Antibody Fv variants against Protein yippee-like

The binder covers a surface of the eukaryotic Protein yippee-like made mostly of loops, with adjoining pieces of helix and strand. The patch mixes acidic and basic side chains with nonpolar and aromatic ones. None of these binders has been made or assayed, and all structures and binding effects are computed.

Target sequence: MGLIYRRFLDGHSRVYCCSECKTHLSHSEALMSKAFQGHHGRAWLFHDVVNIIQGQPQDRPMTTGQHTVCDIFCINCQAVLGWKYEKAFEEDQKYKEGKFILERSLLCEVSA

Starting Fv: VH: EVTLKESGPALVKPTQTLTLTCTFSGFSMSTTRVGVGWIRQPPGKALEWLANIFSDDSKIYNPSLKNRLTISKDTSKNQVVLTMTNMDPVDTATYYCARIRRQTFDVWGQGTMVTVSS VL: DIQMTQSPSSLSASVGDRVTITCLASEDIDDALAWYQQKPGKAPKLLIYAADTLESGVPSRFSGSGSGTDYTLTISSLQPEDFATYYCQQHYFLIFTFGGGTKVEIK

Backbone model:
């Protein structure tokens, strides 16, 4: 049995957590865009996310073109949270590379 | 104290390429989540966003201008450079650079006026 | 692209007046709206982000409100230094767009 890395996000005005287990995932300073869609409605794009496990890369056709993505899972409860963009094939979509999607319905928010 | 300053030519002839440099201090683009953007304003007209570059080198361009714009940074010099090709008199404007935080422009340079005229 | 329509394009007001400026987004932007003030010959200054959050150092007479597609900047008691042009900007999507501006003039 090994220790699972966990990171508590302090010093931010708003912290976004896994809705199932309240593990900290990201914060308001990392939020890039609210204008995304996930499997369960609205999804948000973040510069970085913590306390996740990254799955295998998969190619997916999207409305903005072909992408390679990895599903991301809560490190504590293994809930599927969204995905990480590994590659965008269209030049005007490359800003997504290395960025994270969290599905809004799977988040809860706490004040710091 | 955070400051940004634009530099470049005041006059450009039609078809030429404009190169503008934003030199900033009081923050670094060697860490996460910070960006610099370019915005222009033709005389007497509204603001128009041009391009953003973030500390991780991700770049976003105004789609109507993307074929004419290139943005880059030199983190060691605290500089961001904008290049705009095929200048036209309608591109006459004041050009600003600004720091991006929380997807807004929280600190602006003073701006530099660029006139495109033969 | 998300279009931002400001109204009015200009208004005249007296010191002490309550001033209201409206910004309409072409789609729901979930409170991701900023307001800027620009005085003649000067760069814009950020006043409000996330629809209602005042930037540090901004006087409390400025307030933002609204939701969905409809947003409002209010100046509760207009001061001489508030005569300027005001712009909204959506920060809901990474392709930023500004409103056309509202010029507030002395009368």
């Amino acid at each position: 049995m090994g220790l699972i890395y966990r990171r508590f996000l302090d010093g931010h005005s708003r912290v976004y957590c896994c809705s199932e287990c309240k593990t900290h995932l990201s914060h308001s300073e990392a939020l890039m865009s609210k204008a995304f869609q996930g499997h369960h409605g609205r999804a948000w794009l973040f510069h970085d996310v913590v306390n996740i496990i990254q799955g295998q890369p998969q190619d997916r056709p999207m409305t903005t073109g072909q992408h390679t993505v990895c599903d991301i899972f809560c490190i504590n409860c293994q809930a599927v949270l969204g995905w990480k963009y590994e590659k965008a094939f269209e030049e005007d979509q490359k800003y997504k590379e290395g960025k994270f999607i969290l599905e809004r319905s799977l988040l809860c928010e706490v004040s710091a | 104290e955070v400051t940004l300053k634009e530099s470049g030519p005041a006059l450009v002839k039609p078809t030429q390429t404009l190169t503008l440099t934003c030199t900033f201090s009081g923050f670094s683009m060697s860490t996460t989540r910070v960006g610099v953007g370019w915005i222009r304003q033709p005389p007497g007209k509204a603001l128009e966003w041009l391009a953003n570059i973030f500390s991780d080198d991700s770049k976003i361009y105004n789609p109507s201008l993307k074929n004419r714009l290139t943005i880059s940074k030199d983190t060691s010099k605290n500089q961001v450079v904008l290049t705009m090709t095929n200048m036209d008199p309608v591109d006459t404007a004041t050009y600003y650079c600004a720091r991006i935080r929380r997807q807004t422009f929280d600190v602006w340079g003073q701006g530099t006026m660029v006139t495109v005229s033969s | 692209d998300i279009q931002m329509t400001q109204s009015p394009s200009s208004l005249s007001a007296s010191v002490g007046d309550r001033v209201t400026i409206t910004c309409l987004a072409s789609e729901d932007i979930d409170d991701a709206l900023a307001w800027y003030q620009q005085k003649p010959g000067k760069a814009p200054k950020l006043l409000i982000y996330a629809a209602d959050t005042l930037e540090s150092g901004v006087p409390s007479r400025f307030s933002g409100s609204g939701s969905g597609t409809d947003y409002t900047l209010t100046i509760s008691s207009l001061q001489p230094e508030d005569f300027a042009t005001y712009y909204c900007q959506q920060h809901y999507f990474l392709i930023f767009t500004f409103g056309g501006g509202t010029k507030v003039e002395i009368k």

Numbering runs sequentially along each chain and follows no antibody scheme. Binder residues are marked heavy or light, and all others belong to the target. Each design is built on the template, the best design so far.

At the start, light Y92 in CDR-L3 lies along target S33, K34 and A35, while light L94 rests against M32, S33 and Y95. In CDR-L1, light D28 pairs with target R42 and light D30 with K34. The heavy loops reach target E29, M32, H47, Y95 and K99, among others.

Predicted binding to the target after heavy S58M is about unchanged. The CDR-H2 serine only grazes target Y95 and K99, whereas methionine settles against M32 and Y95. Elsewhere, light D52 gains a salt bridge to target R14, and heavy Q103 loses its hydrogen bond to the M32 backbone. Gains and losses may cancel, and the template keeps serine.

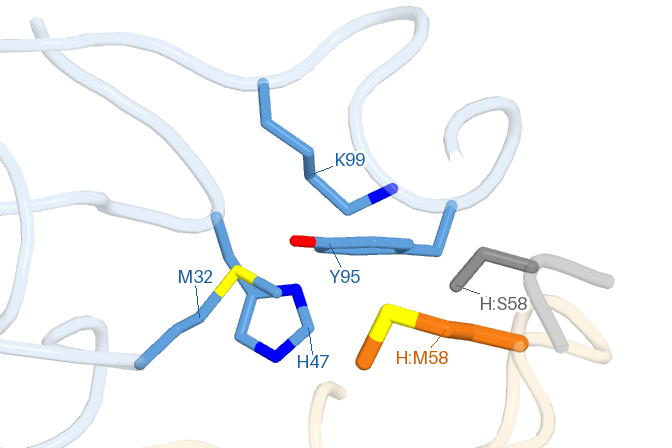
Heavy S58M with target M32, H47, Y95 and K99, showing the old side chain in gray, the new one in orange and target residues in blue. The close-ups each come from a single predicted structure, whose polar contacts are dashed; the text counts only contacts that most of the models share.

Modelling heavy Q103L suggests poorer binding to the target. This CDR-H3 glutamine lies against target M32 and hydrogen-bonds to its backbone. Leucine touches L31 and M32, but its side chain cannot form that bond. Light L94 also loses contact with M32, and a new hydrogen bond from heavy D56 to target H47 apparently does not compensate. Glutamine stays.

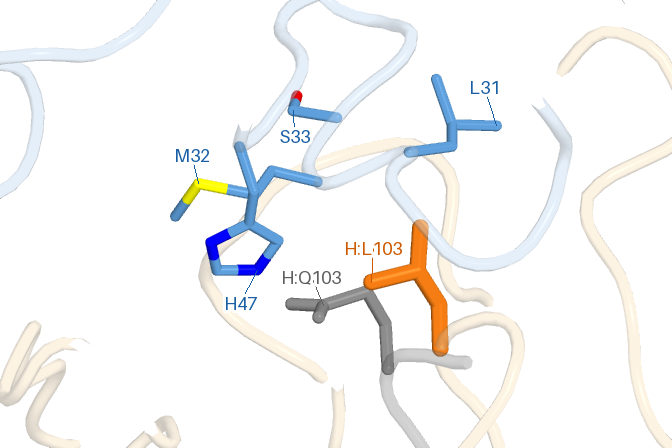
Heavy Q103L with target L31, M32, S33 and H47.

The light Y92L variant, set against the template, is predicted to be a far weaker binder. The tyrosine's main chain hydrogen-bonds to target S33 and to the backbone of K34 and A35, while its side chain covers K34 and A35 and bonds to R42. With leucine, the complex cannot be placed reliably. The ring may help hold this backbone pairing in position, and it is retained.

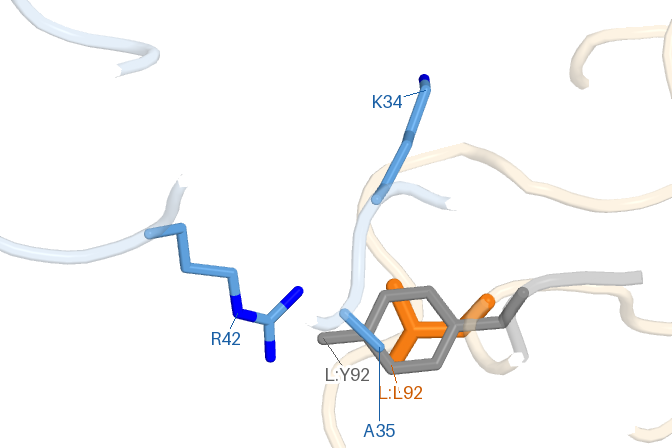
Light Y92L beside target K34, A35 and R42.

Under light D30Y, the interface is expected to become much weaker. The aspartate holds target K34 through a salt bridge, close packing and a backbone hydrogen bond. The variant has no dependable binding geometry, plausibly because a bulky neutral ring replaces the lysine's charge partner. The mutation is dropped.

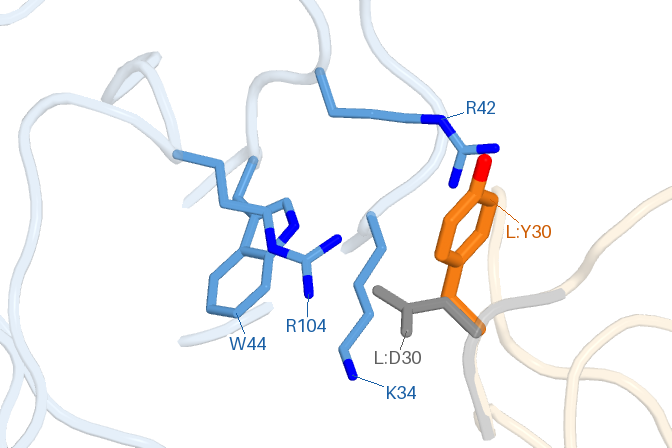
Light D30Y, laid onto the template's pose, with target K34, R42, W44 and R104.

Computed binding after heavy S58Y/R102G is sharply reduced. Tyrosine adds bulk where serine only brushes target Y95 and K99, and glycine removes a CDR-H3 arginine that lies against E29 and pairs with its charge. No trustworthy complex emerges, and either mutation or both could be responsible. Neither is kept.

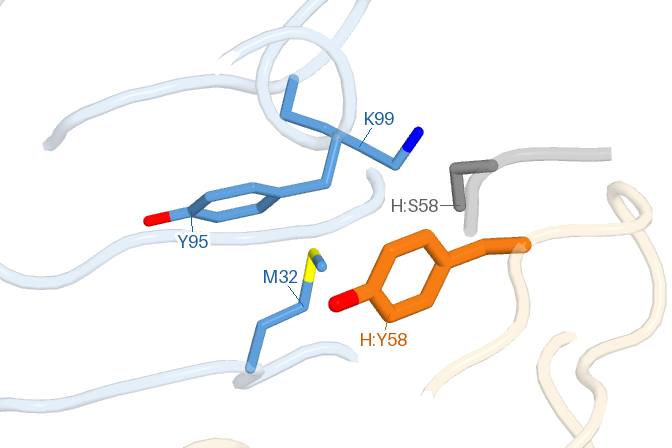
Heavy S58Y near target M32, Y95 and K99.

Modelling heavy F54Y/light D30Y suggests far poorer binding. In the template, heavy F54 of CDR-H2 leans on target H47 and light D30 pairs with K34. The variant's placement is too uncertain to read new contacts. Light D30Y causes a large predicted loss alone, so it probably suffices to explain this one. The starting design remains the template.

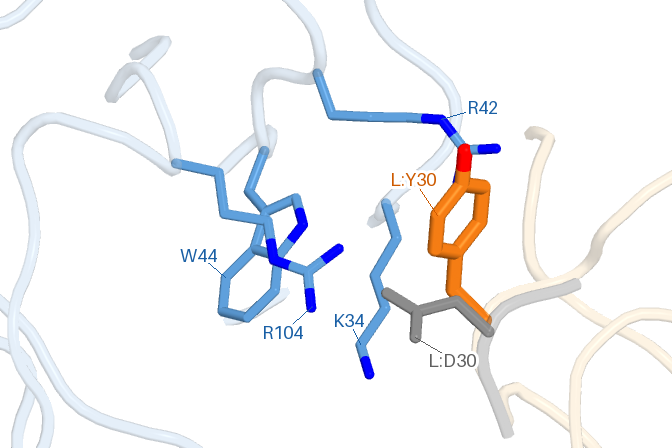
Light D30Y in the paired variant, superimposed on the template's pose, with target K34, R42, W44 and R104.

Set against the template, heavy R33G/S55H is predicted to be a stronger binder. The CDR-H1 arginine hydrogen-bonds to target H27, lies across A30, H47 and D48, and forms a salt bridge with D48. Glycine gives this up and merely skims E29 and H47. In CDR-H2, histidine meets target H47 where serine had no lasting contact.

Heavy T32 now reaches target A30, heavy Q103 moves its hydrogen bond from the M32 backbone to that of L31, and heavy R101 loses its salt bridge to E29. Removing the long arginine may let the loops reseat while histidine takes over at H47, but the effects of the mutations cannot be separated. The pair enters the template.

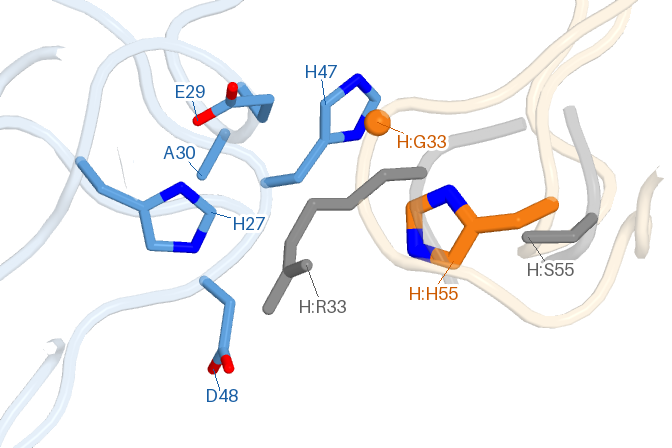
Heavy R33G/S55H with target H27, E29, A30, H47 and D48.

Under heavy S58N, the modelled interface becomes weaker. Asparagine fits against target Y95 and K99, which serine hardly reaches, and adds a hydrogen bond to the Y95 backbone. These contacts do not explain the loss. Serine stays.

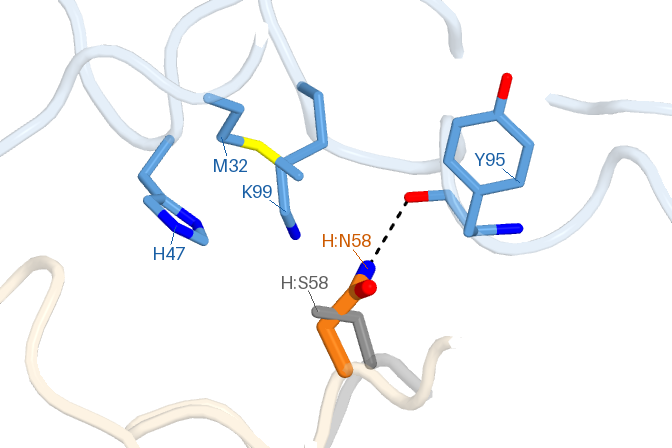
Heavy S58N with target M32, H47, Y95 and K99.

Predicted binding after heavy Q103Y/light L94V is essentially unchanged. Tyrosine stays against target M32 but lacks glutamine's hydrogen bond to the L31 backbone. Valine keeps leucine's contacts with M32 and Y95 and releases S33. Heavy R102 also stops packing against E29. The mutations could each be neutral or could offset one another, and the pair is not carried forward.

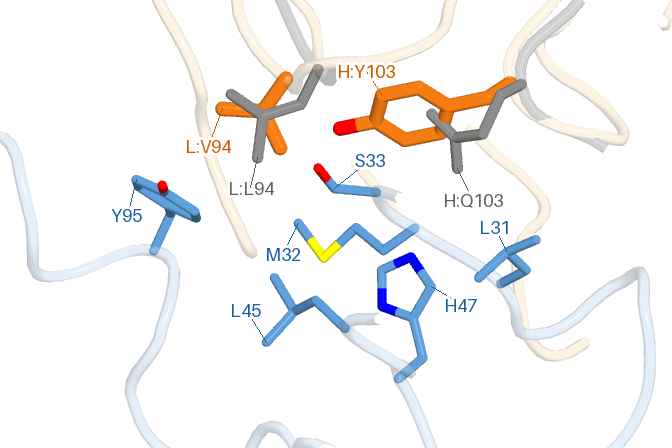
Heavy Q103Y/light L94V among target L31, M32, S33, L45, H47 and Y95.

The calculation for heavy F54Y suggests much the same binding. Either ring sits against target M32 and H47, so the hydroxyl seems to add little. Nearby, heavy I60 reaches M32, heavy R101 regains E29, and the heavy Q103 hydrogen bond returns from the L31 backbone to M32. Light D28 loses its salt bridge to R42. The template keeps phenylalanine.

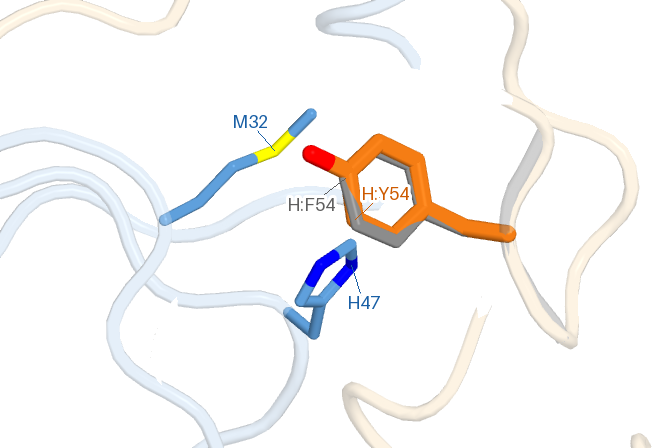
Heavy F54Y beside target M32 and H47.

The heavy T32P/light D28R variant is predicted to be a weaker binder than the template. In CDR-H1, proline contacts target D48 where threonine contacted A30. The light-chain arginine puts a positive charge beside target R42 in place of a salt bridge. Heavy R101 again pairs with E29, and heavy Q103 shifts its bond from L31 to M32. Repulsion is a plausible cause, although proline's constraint on the loop may also matter. Both mutations are dropped.

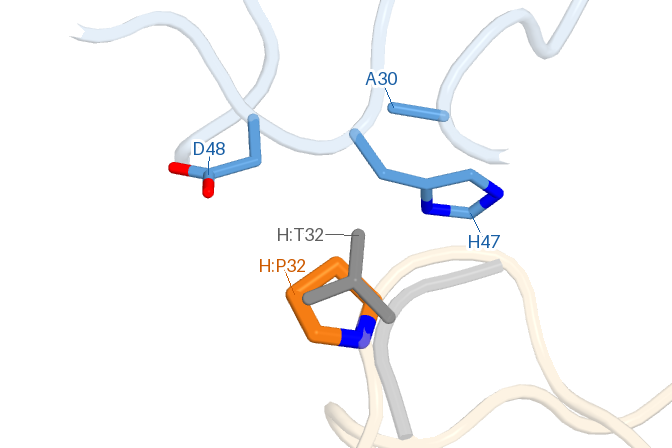
Heavy T32P with target A30, H47 and D48.

Under heavy Q103L/light D28Q, the interface is expected to weaken. Leucine again touches target L31 and M32 without a hydrogen bond, while the neutral light-chain glutamine gives up R42 and finds no stable partner. Heavy Q103L was unfavorable alone on the earlier template, so the cost of light D28Q is uncertain. The template stands.

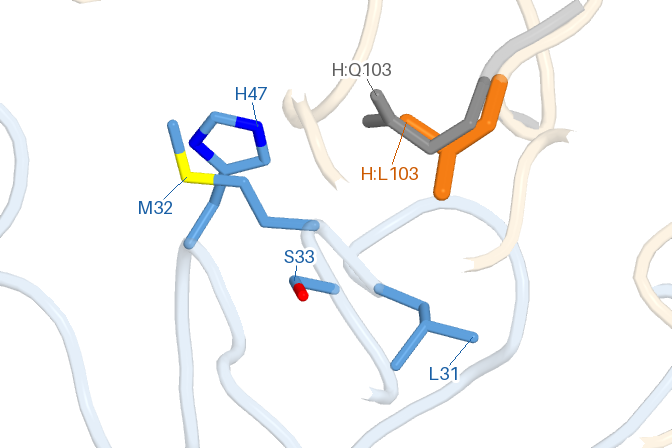
Heavy Q103L in the paired variant, with target L31, M32, S33 and H47.

Computed binding after light F93S is improved. The CDR-L3 phenylalanine rests on target A35, whereas serine only brushes S33 and A35. The gains lie on the other chain, where heavy S58 closes onto Y95, heavy R101 pairs with E29, and heavy K66 in the framework forms a salt bridge with D92. Light D28 loses R42. The smaller side chain may allow the whole Fv to sit more favorably. This design becomes the template.

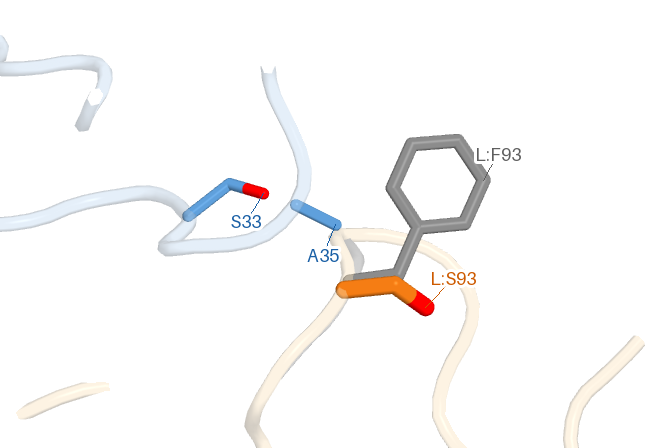
Light F93S beside target S33 and A35.

Modelling heavy D56T suggests poorer binding. The CDR-H2 aspartate forms a salt bridge with target K99, which threonine replaces with a hydrogen bond and packing. Heavy S58 gains hydrogen bonds to K99 and the Y95 backbone, and heavy Q103 reaches L31. The charge pair appears to be worth more than these neutral contacts, and aspartate stays.

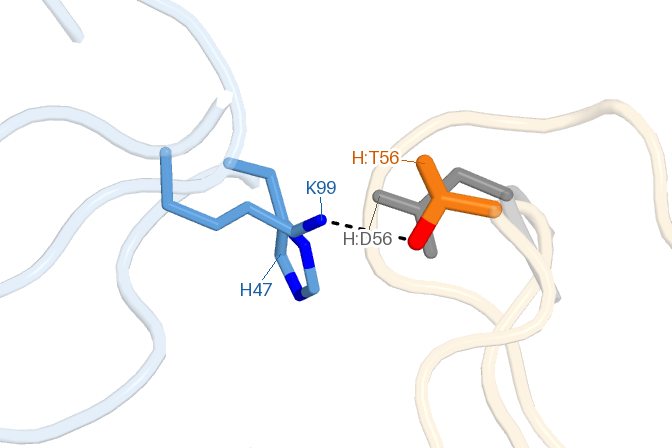
Heavy D56T with target H47 and K99.

Set against the template, heavy K59F is predicted to be a roughly equivalent binder. Lysine and phenylalanine both make only glancing contact with target Y95, so this CDR-H2 side chain probably contributes little to the interface. Lysine is retained.

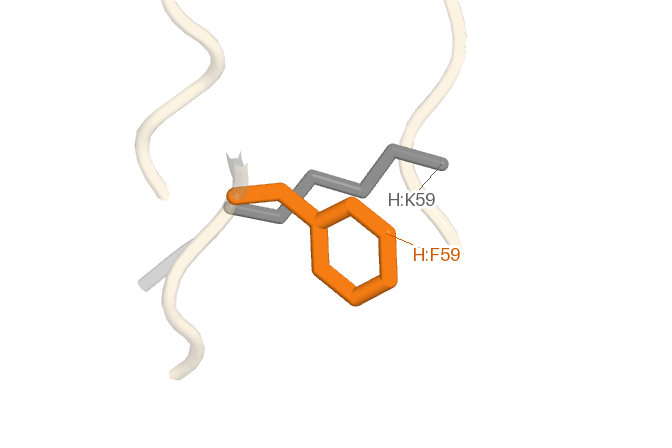
Heavy K59F, with no target residue near enough to be drawn.

Under light L94V, the modelled interface becomes stronger. Valine keeps target M32 and Y95 and lets go of S33, while heavy F54 gains contact with M32 and light D28 recovers its salt bridge to R42. The shorter hydrophobic side chain may let its neighbors close in around M32. Its earlier neutral result alongside heavy Q103Y could reflect a cost from that tyrosine or the different template. The mutation is kept.

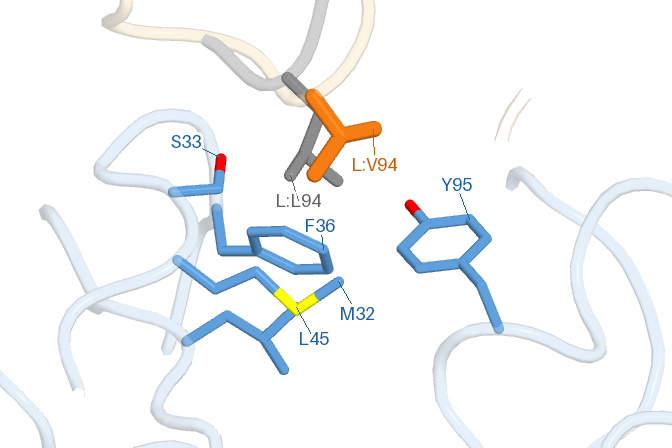
Light L94V with target M32, S33, F36, L45 and Y95.

The best design of the series carries heavy R33G/S55H and light F93S/L94V. It is predicted to bind far better than the start, and its interface is modelled with confidence.

Final Fv: VH: EVTLKESGPALVKPTQTLTLTCTFSGFSMSTTGVGVGWIRQPPGKALEWLANIFHDDSKIYNPSLKNRLTISKDTSKNQVVLTMTNMDPVDTATYYCARIRRQTFDVWGQGTMVTVSS VL: DIQMTQSPSSLSASVGDRVTITCLASEDIDDALAWYQQKPGKAPKLLIYAADTLESGVPSRFSGSGSGTDYTLTISSLQPEDFATYYCQQHYSVIFTFGGGTKVEIK

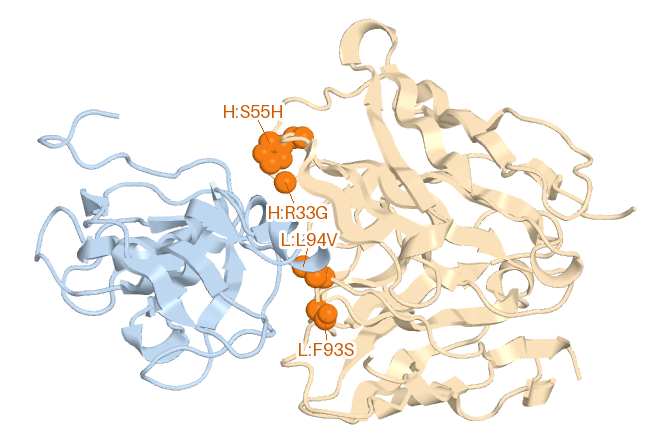
The whole final complex, with the target in pale blue, the binder in pale orange and the side chains that differ from the start as orange spheres.

Against this target, the predictions favor a CDR-L3 backbone paired with the S33 to A35 loop, with tyrosine at light 92 followed by a small residue at light 93 and a compact hydrophobic one at light 94. Target M32 is enclosed by light V94, heavy Q103 and an aromatic ring at heavy 54, where phenylalanine and tyrosine serve about equally. Heavy S58 and I60 help cover target Y95. Glycine at heavy 33 and histidine at heavy 55 are favored as a pair, with the histidine against target H47 and heavy T32 against A30.

Around this center, the predictions favor complementary charges: aspartate at light 30 for target K34, aspartate at heavy 56 for K99, and, less directly tested, arginines at heavy 101 and 102 for E29. Light D28 suits target R42, although some designs lose that salt bridge with no net predicted cost. The models argue against leucine at light 92 or heavy 103, asparagine at heavy 58, and neutral replacements for the aspartates facing the target lysines. Arginine opposite target R42 is also suspect, though it appears only alongside another mutation. Extra bulk or extra contact alone is a poor guide on this surface, where smaller side chains at light 93 and 94 give better predicted binding.